User: The target is Protein yippee-like, from Amniota: MPSCDPGPAPTCLPAKTFRSYLPRCHRTYSCVHCRAHLAKHDELISKSFQGSHGRAYLFNSVVNVGCGPAEQRLLLTGLHSVADIFCESCKTTLGWKYEQAFESSQKYKEGKYIIETSHMVKDNGWD

The starting design is a 70-residue minibinder: GEEERRMERIRRILKMIIRILHERIQEARRRGLIGTLYFKILVFMFEMTNMIYDRYFPDDDNPYPLNLYQ

In silico complex, binder last:
């Protein structure tokens, strides 16, 4: 059912697949390819990350994403278990989820999501 | 107003701290200090300061991203 535990889709979603929607009164980010809602700006933890394809944002929670298998990776900040994430609607790669951080100083990342900015657009609520 | 001026001072101070930490981290990487306690402290302070900055100034661009993927 939901990969990476995204929120439930609203009842107004099209018939074939449940997709979560974010309220239109909030500032949101959407998938650049298919415009599925991905995250609220209010869930943003940090803009100071970098992925394989440029700048990346750390979010407390996201919607409409699927997870791949968790794999251990040795990052600049030490060993982590991470799972790549992708848009559930169009399958484009988005970033990764931190499953475990083995350094105590890095545990604040556990359960949090990285989405690369090249895979998002600002969608709703931005002036 | 006074509140806007206070917030602007805080913004400048945080950006200065972030810039200094970024420079120290890059220097430490060049000197082969990745994995040392010194390096871990620098990165932790950098990450926490950026989280504070991003909480108070979420609309600002961050000019000093640290590549933590590698």
């Amino acid at each position: 059912m939901p990969s990476c535990d995204p929120g439930p889709a609203p009842t107004c979603l099209p018939a074939k697949t449940f997709r979560s929607y974010l309220p239109r009164c909030h500032r949101t980010y959407s998938c650049v390819h298919c415009r599925a809602h991905l995250a609220k700006h209010d869930e943003l933890i940090s803009k100071s990350f970098q992925g394989s394809h440029g700048r990346a944002y750390l979010f407390n929670s996201v919607v409409n994403v699927g997870c791949g298998p968790a794999e251990q990776r040795l990052l600049l900040t030490g060993l982590h278990s991470v799972a790549d994430i992708f848009c559930e609607s169009c399958k484009t790669t988005l970033g990764w989820k931190y499953e475990q951080a083995f350094e105590s100083s890095q545990k604040y990342k556990e359960g949090k999501y990285i989405i690369e900015t090249s895979h998002m657009v600002k969608d709703n609520g931005w002036d | 107003g006074e509140e806007e001026r206070r917030m602007e001072r805080i913004r400048r101070i945080l950006k200065m701290i972030i810039r200094i930490l970024h420079e120290r981290i890059q220097e430490a990487r060049r000197r082969g200090l990745i994995g040392t306690l010194y390096f871990k402290i620098l990165v932790f302070m950098f990450e926490m300061t950026n989280m504070i900055y991003d909480r108070y100034f979420p609309d600002d661009d961050n000019p000093y991203p640290l590549n933590l993927y590698q």

How does it sit on the target?

Advisor: All structures and binding effects here are computed, not measured. The binder's second helix lies against the target, where its E47 hydrogen-bonds to target Q106 and Y108, rests against that tyrosine and forms a salt bridge with target K109. Binder M48 and M51 also meet target Y108, while binder R29, I34 and F39 gather around target L76. The binder's tail runs along target K47 to Q50 and reaches target W96.

User: With that as the template, what does the binder mutation E47->N do?

Advisor: This candidate comes out behind in the prediction. It has no reliable pose, so its contacts are unknown. Asparagine is shorter and neutral, and probably cannot replace glutamate's bonds to target Q106, Y108 and K109.

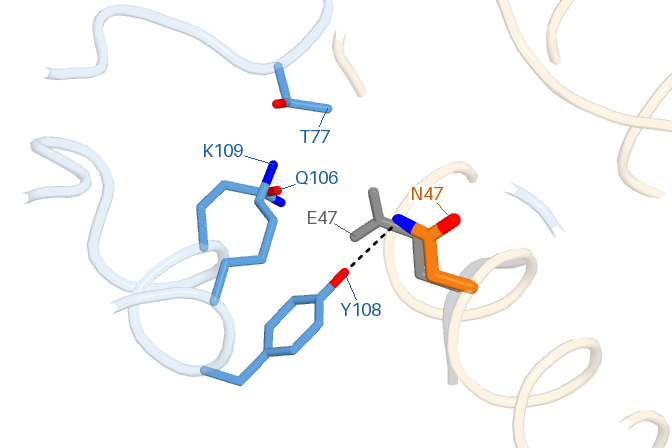
E47->N, with the old side chain gray, the new one orange, and target T77, Q106, Y108 and K109 blue. These views use one predicted model apiece and draw its polar contacts as dashes; the text goes by what most predictions agree on, which may be fewer bonds.

User: And E47->K?

Advisor: It is predicted to impair binding severely. No dependable pose emerges, but trading the salt bridge for a positive charge beside target K109 would plausibly cause repulsion.

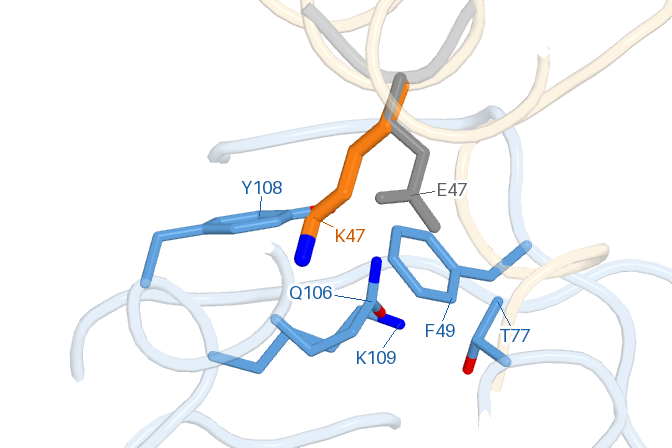
E47->K laid onto the earlier pose, near target Q106, Y108 and K109.

User: What about P65->Q, in the tail?

Advisor: It outperforms the template in silico and takes its place. Proline only leaned on target R55, whereas glutamine hydrogen-bonds to it and lies against target S48, F49 and Q50. Binder Y69 also gains contact with target S52. The longer side chain seems to cover this strand better.

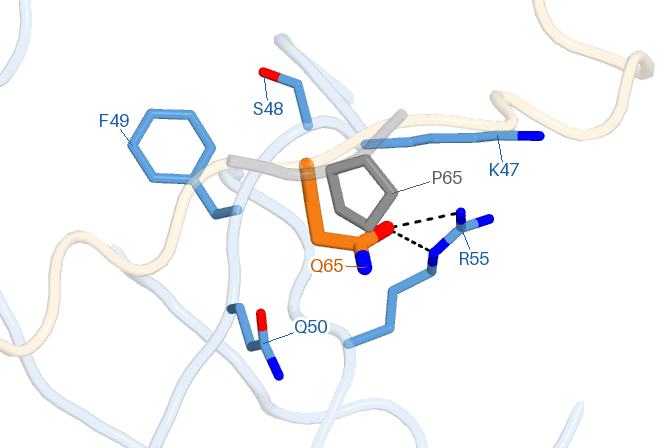
P65->Q with target S48, F49, Q50 and R55.

User: How does E47->M fare?

Advisor: It is computed to be strongly unfavorable, and the binder cannot be placed with confidence. Methionine has length but lacks the carboxylate that engaged target Q106, Y108 and K109, suggesting that bulk alone is insufficient.

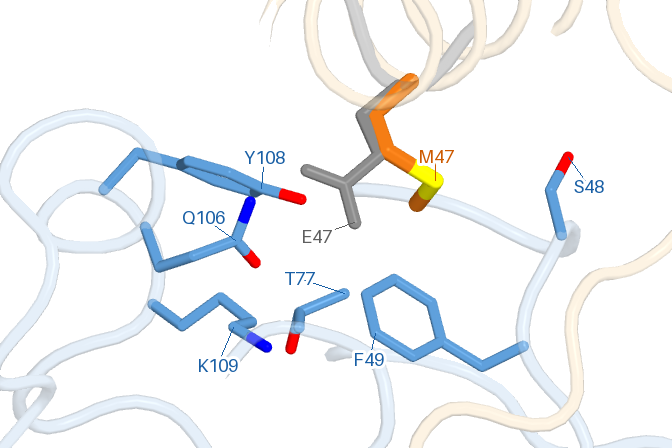
E47->M with target F49, Q106, Y108 and K109.

User: What happens with R29->G, in the first helix?

Advisor: The candidate underperforms in silico. Arginine rested on target L76, while glycine makes no lasting contact, and binder L66 loses its backbone hydrogen bonds to target S48 and Q50. Lost packing or a more flexible helix could be responsible.

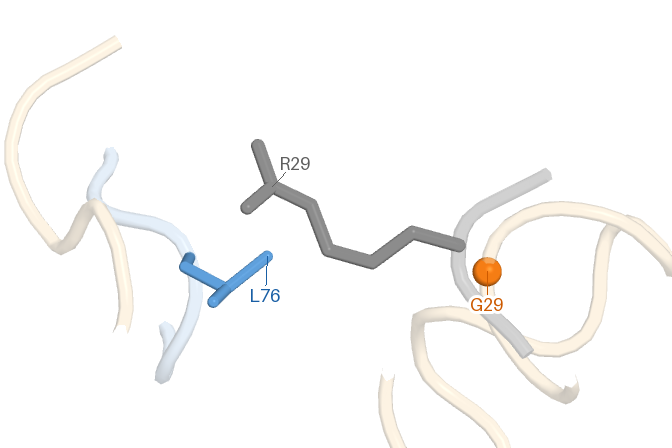
R29->G with target L76.

User: And E47->K together with Y69->F?

Advisor: The pair comes out far behind in the prediction, without a trustworthy pose. In the template, binder Y69 touches target G51, S52 and W96. The effect of removing its hydroxyl is unknown, since the charge reversal near target K109 was already very unfavorable alone.

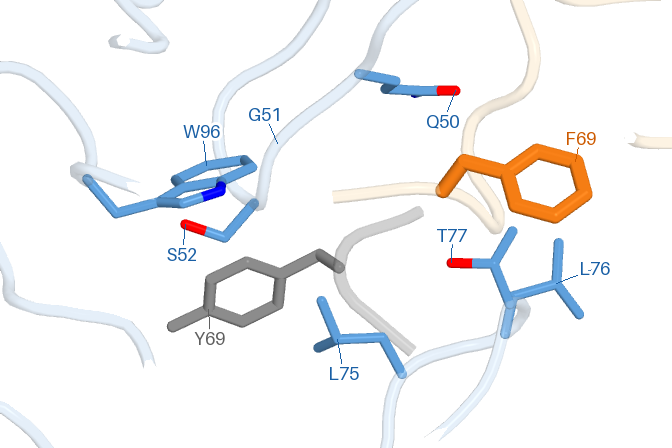
Y69->F laid onto the earlier pose, near target G51, S52 and W96.

User: What does Y64->T do in the tail?

Advisor: It comes out about level in the prediction, so the template stays. Tyrosine only grazed target S48 and R55; threonine makes a backbone hydrogen bond to that serine. Binder D61 gains a salt bridge with target K47, but binder L66 loses its backbone bond to target S48. Such exchanges may cancel out.

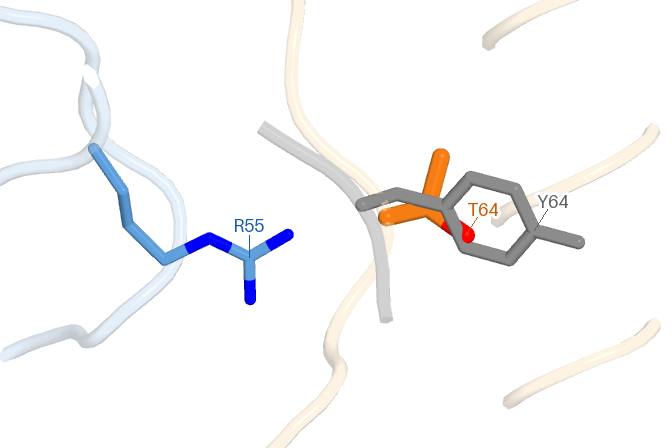
Y64->T with target R55.

User: How about E47->Q with D59->T?

Advisor: Together they are predicted to impair binding. Glutamine still bonds to target Q106 and rests on Y108, but loses the hydrogen bond to that tyrosine and the salt bridge to target K109. In the tail, threonine gives up aspartate's salt bridge to target R27 and hydrogen bond to target H41. Either lost charge could matter.

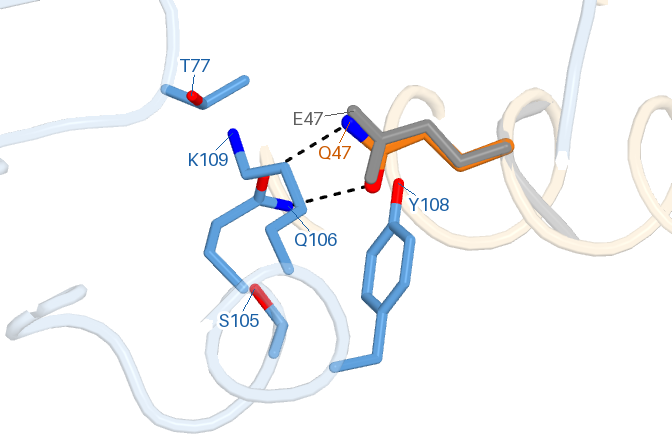
E47->Q with target Q106, Y108 and K109.

User: And R29->W with N67->S?

Advisor: This combination is computed to be unfavorable. Tryptophan only brushes target L76, where arginine packed, and serine, like asparagine, hardly reaches target Q50. Despite new hydrogen bonds elsewhere, binder I34 loses its hold on target L76. The bulky ring may fit poorly, though neither mutation is isolated.

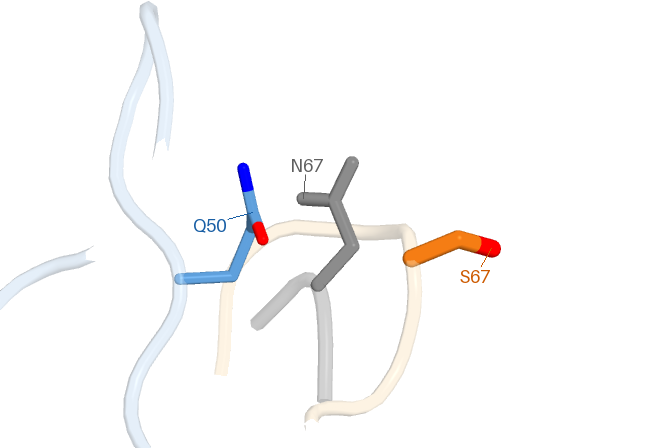
N67->S with target Q50.

User: What about R29->K with P63->E?

Advisor: This candidate comes out far ahead in the prediction and becomes the template. Lysine lies against target L76 as arginine did. In the tail, proline skimmed target R55, and glutamate has no stable partner. Binder Y69 gains a hydrogen bond to target R73, but the contacts hardly explain so large a gain, and neither mutation can take sole credit.

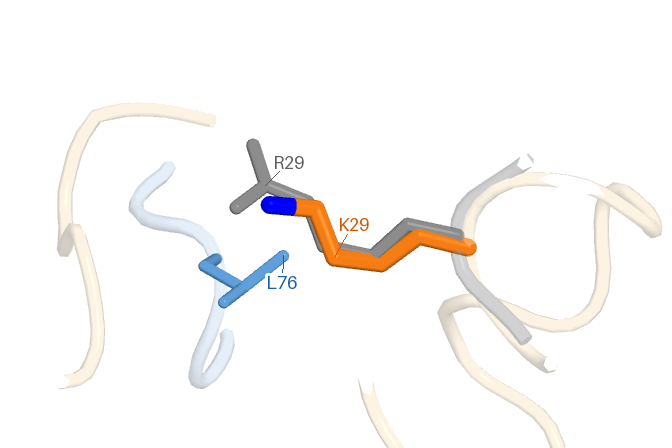
R29->K with target L76.

User: What follows from Q65->R with L68->F?

Advisor: They underperform badly in silico. Arginine gives up glutamine's packing on target S48 and F49 and sits against target R55, which probably repels it. Leucine nestled against target F49 and W96, with backbone bonds to target Q50 and L76; phenylalanine keeps only glancing contact. Binder L66 also loses its backbone pairing.

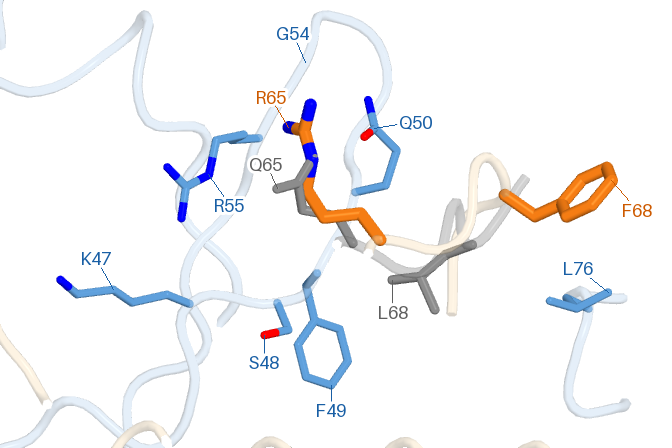
Q65->R and L68->F with target F49, Q50, R55 and L76.

User: And L68->Y alone?

Advisor: It comes out behind in the prediction. Tyrosine touches target F49 and T77 and keeps the backbone bond to target L76, but loses leucine's contact with target W96 and backbone bond to target Q50. This site appears to suit a compact aliphatic group better than a ring.

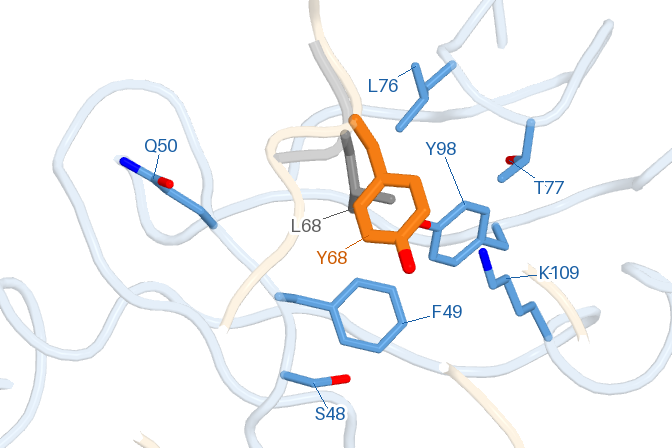
L68->Y with target F49, Q50, L76 and T77.

User: How do Q65->P and N67->D fare together?

Advisor: They are computed to be highly unfavorable. Glutamine's packing on target S48, F49 and R55 fades, as does asparagine's on target Q50, and binder L66 loses its backbone bonds to target S48 and Q50. Proline was already the poorer choice here, so it likely contributes; aspartate's share is unclear.

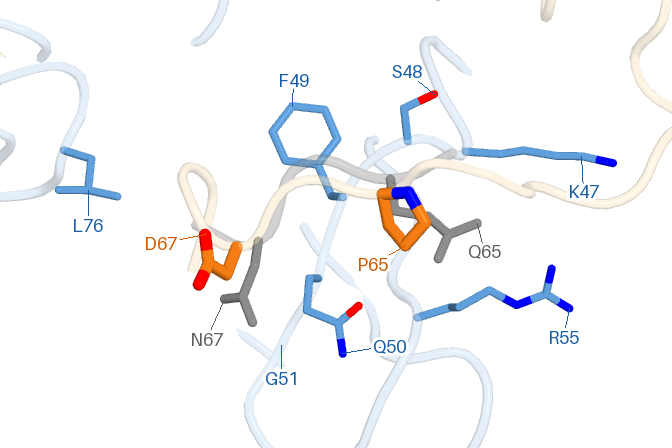
Q65->P and N67->D with target S48, F49, Q50 and R55.

User: What about F46->H, in the second helix, with Y64->R?

Advisor: The pair is predicted to impair binding greatly. Both old rings merely grazed target S48, and neither replacement holds a contact. Yet the binder shifts, and its Q65 loses packing on target S48 and F49. Direct contacts do not explain this; perhaps one or both rings support the binder's own shape.

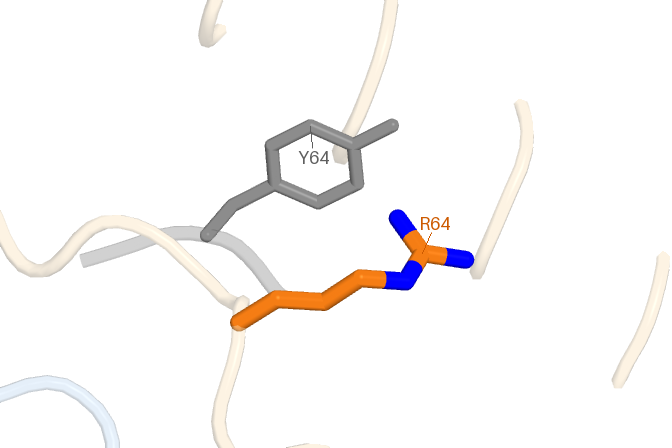
Y64->R, with the old binder laid onto the new pose and no target residue near enough to draw.

User: And I34->E with L68->K?

Advisor: This candidate falls far behind in the prediction. In the loop between the helices, glutamate scarcely reaches target L76, where isoleucine packed. Lysine does touch target L76, but loses leucine's backbone bonds and its contacts with target F49 and W96. Charged groups probably suit these hydrophobic surfaces poorly.

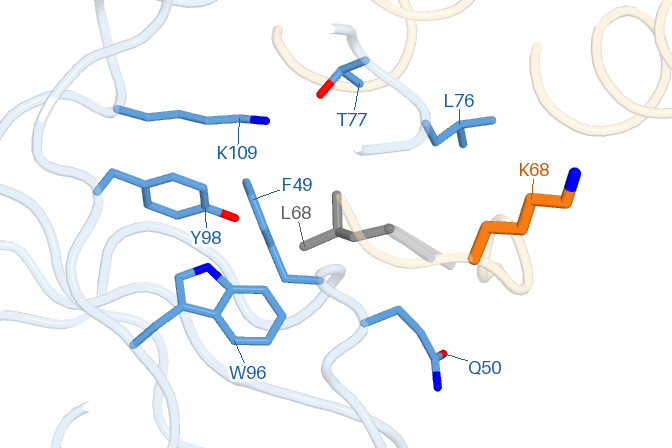
L68->K with target F49, L76 and W96.

User: What does P58->S do, just after the second helix?

Advisor: It underperforms by a wide margin in silico. Serine keeps the backbone hydrogen bond to target K47 and adds a bond to target H41, while binder Q65 loses packing on target R55. Those changes seem too small to explain the drop; proline's rigidity may help position the tail.

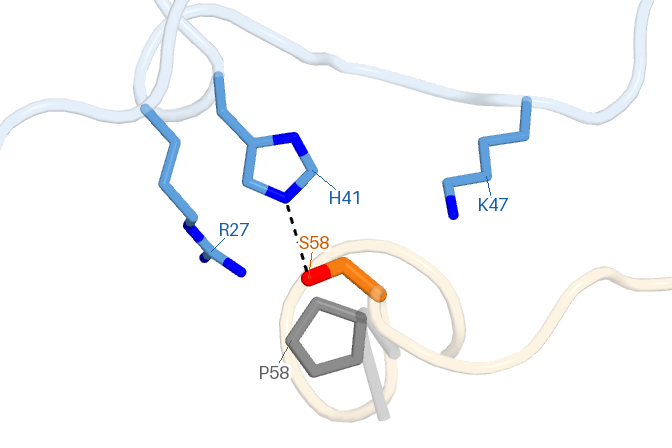
P58->S with target R27, H41 and K47.

User: How about Y56->L with Q65->Y?

Advisor: They are computed to be roughly neutral, and the template is unchanged. Binder position 56, in the second helix, has no persistent target contact either way. The new tyrosine covers target S48, F49 and R55 as glutamine did, and adds target Q50. Elsewhere gains and losses mix: binder L68 reaches target I114, while binder Y69 releases target R73.

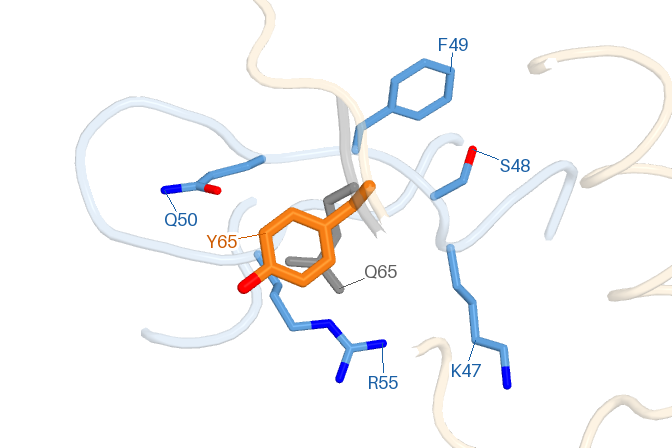
Q65->Y with target S48, F49, Q50 and R55.

User: And F44->V with Y56->L?

Advisor: This pair is predicted to improve binding and becomes the template. Valine, in the second helix, only brushes target S105, where phenylalanine packed, and binder position 56 still has no steady partner. Binder D60 gains a backbone bond to target K47, and binder Q65 and L68 settle against target Q50, though binder Y69 loses its bond to target R73. The benefit may be indirect, and neither mutation is tested alone.

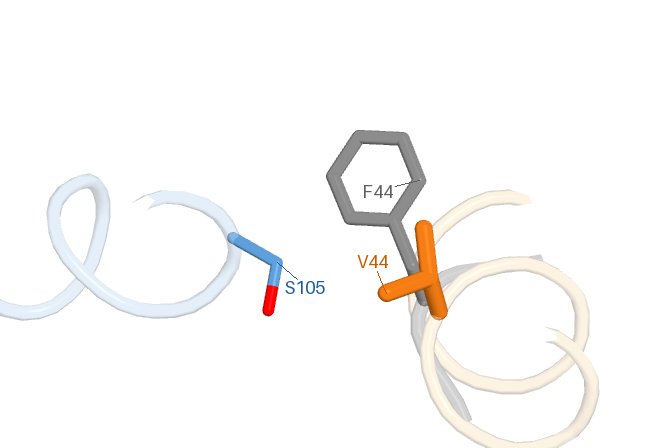
F44->V with target S105.

User: Which design is best overall?

Advisor: The one carrying R29->K, F44->V, Y56->L, P63->E and P65->Q comes out far ahead of the start in the prediction, with a confidently modelled interface.

Its sequence is: GEEERRMERIRRILKMIIRILHERIQEAKRRGLIGTLYFKILVVMFEMTNMIYDRLFPDDDNEYQLNLYQ

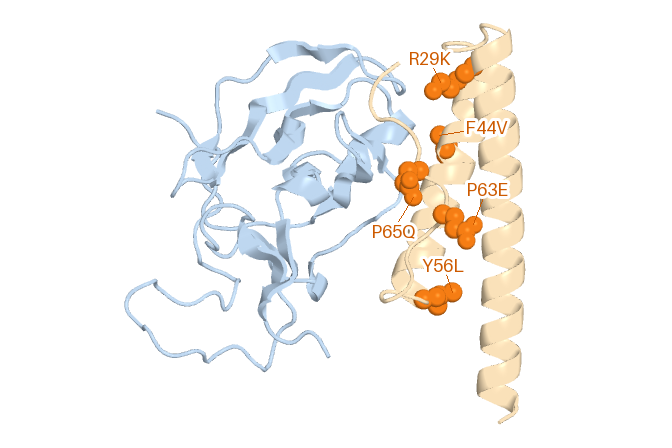
The whole final complex, with the target pale blue, the binder pale orange and side chains that differ from the start as orange spheres.

User: What does this target want from a binder?

Advisor: The predictions favor glutamate at binder position 47, facing target Q106, Y108 and K109. They favor a tail that pairs its backbone with target S48 and Q50, with proline at binder position 58, a sizeable uncharged residue such as glutamine at 65, and leucine at 68 against target F49 and W96.

The best model also keeps hydrophobic binder I34 and F39 on target L76, binder M48 and M51 on target Y108, and salt bridges from binder K40 and D59 to target E103 and R27, respectively. Lysine or arginine appears preferable at binder position 29, although that lysine is not a steady contact in the final model.

The predictions disfavor removing or reversing the charge of binder E47, replacing binder P58 with serine, and putting a ring in place of binder L68. With less certainty, because those mutations come in pairs, they also disfavor positive charge beside target R55, charged groups at binder positions 34 and 68, and losing binder F46 and Y64 together.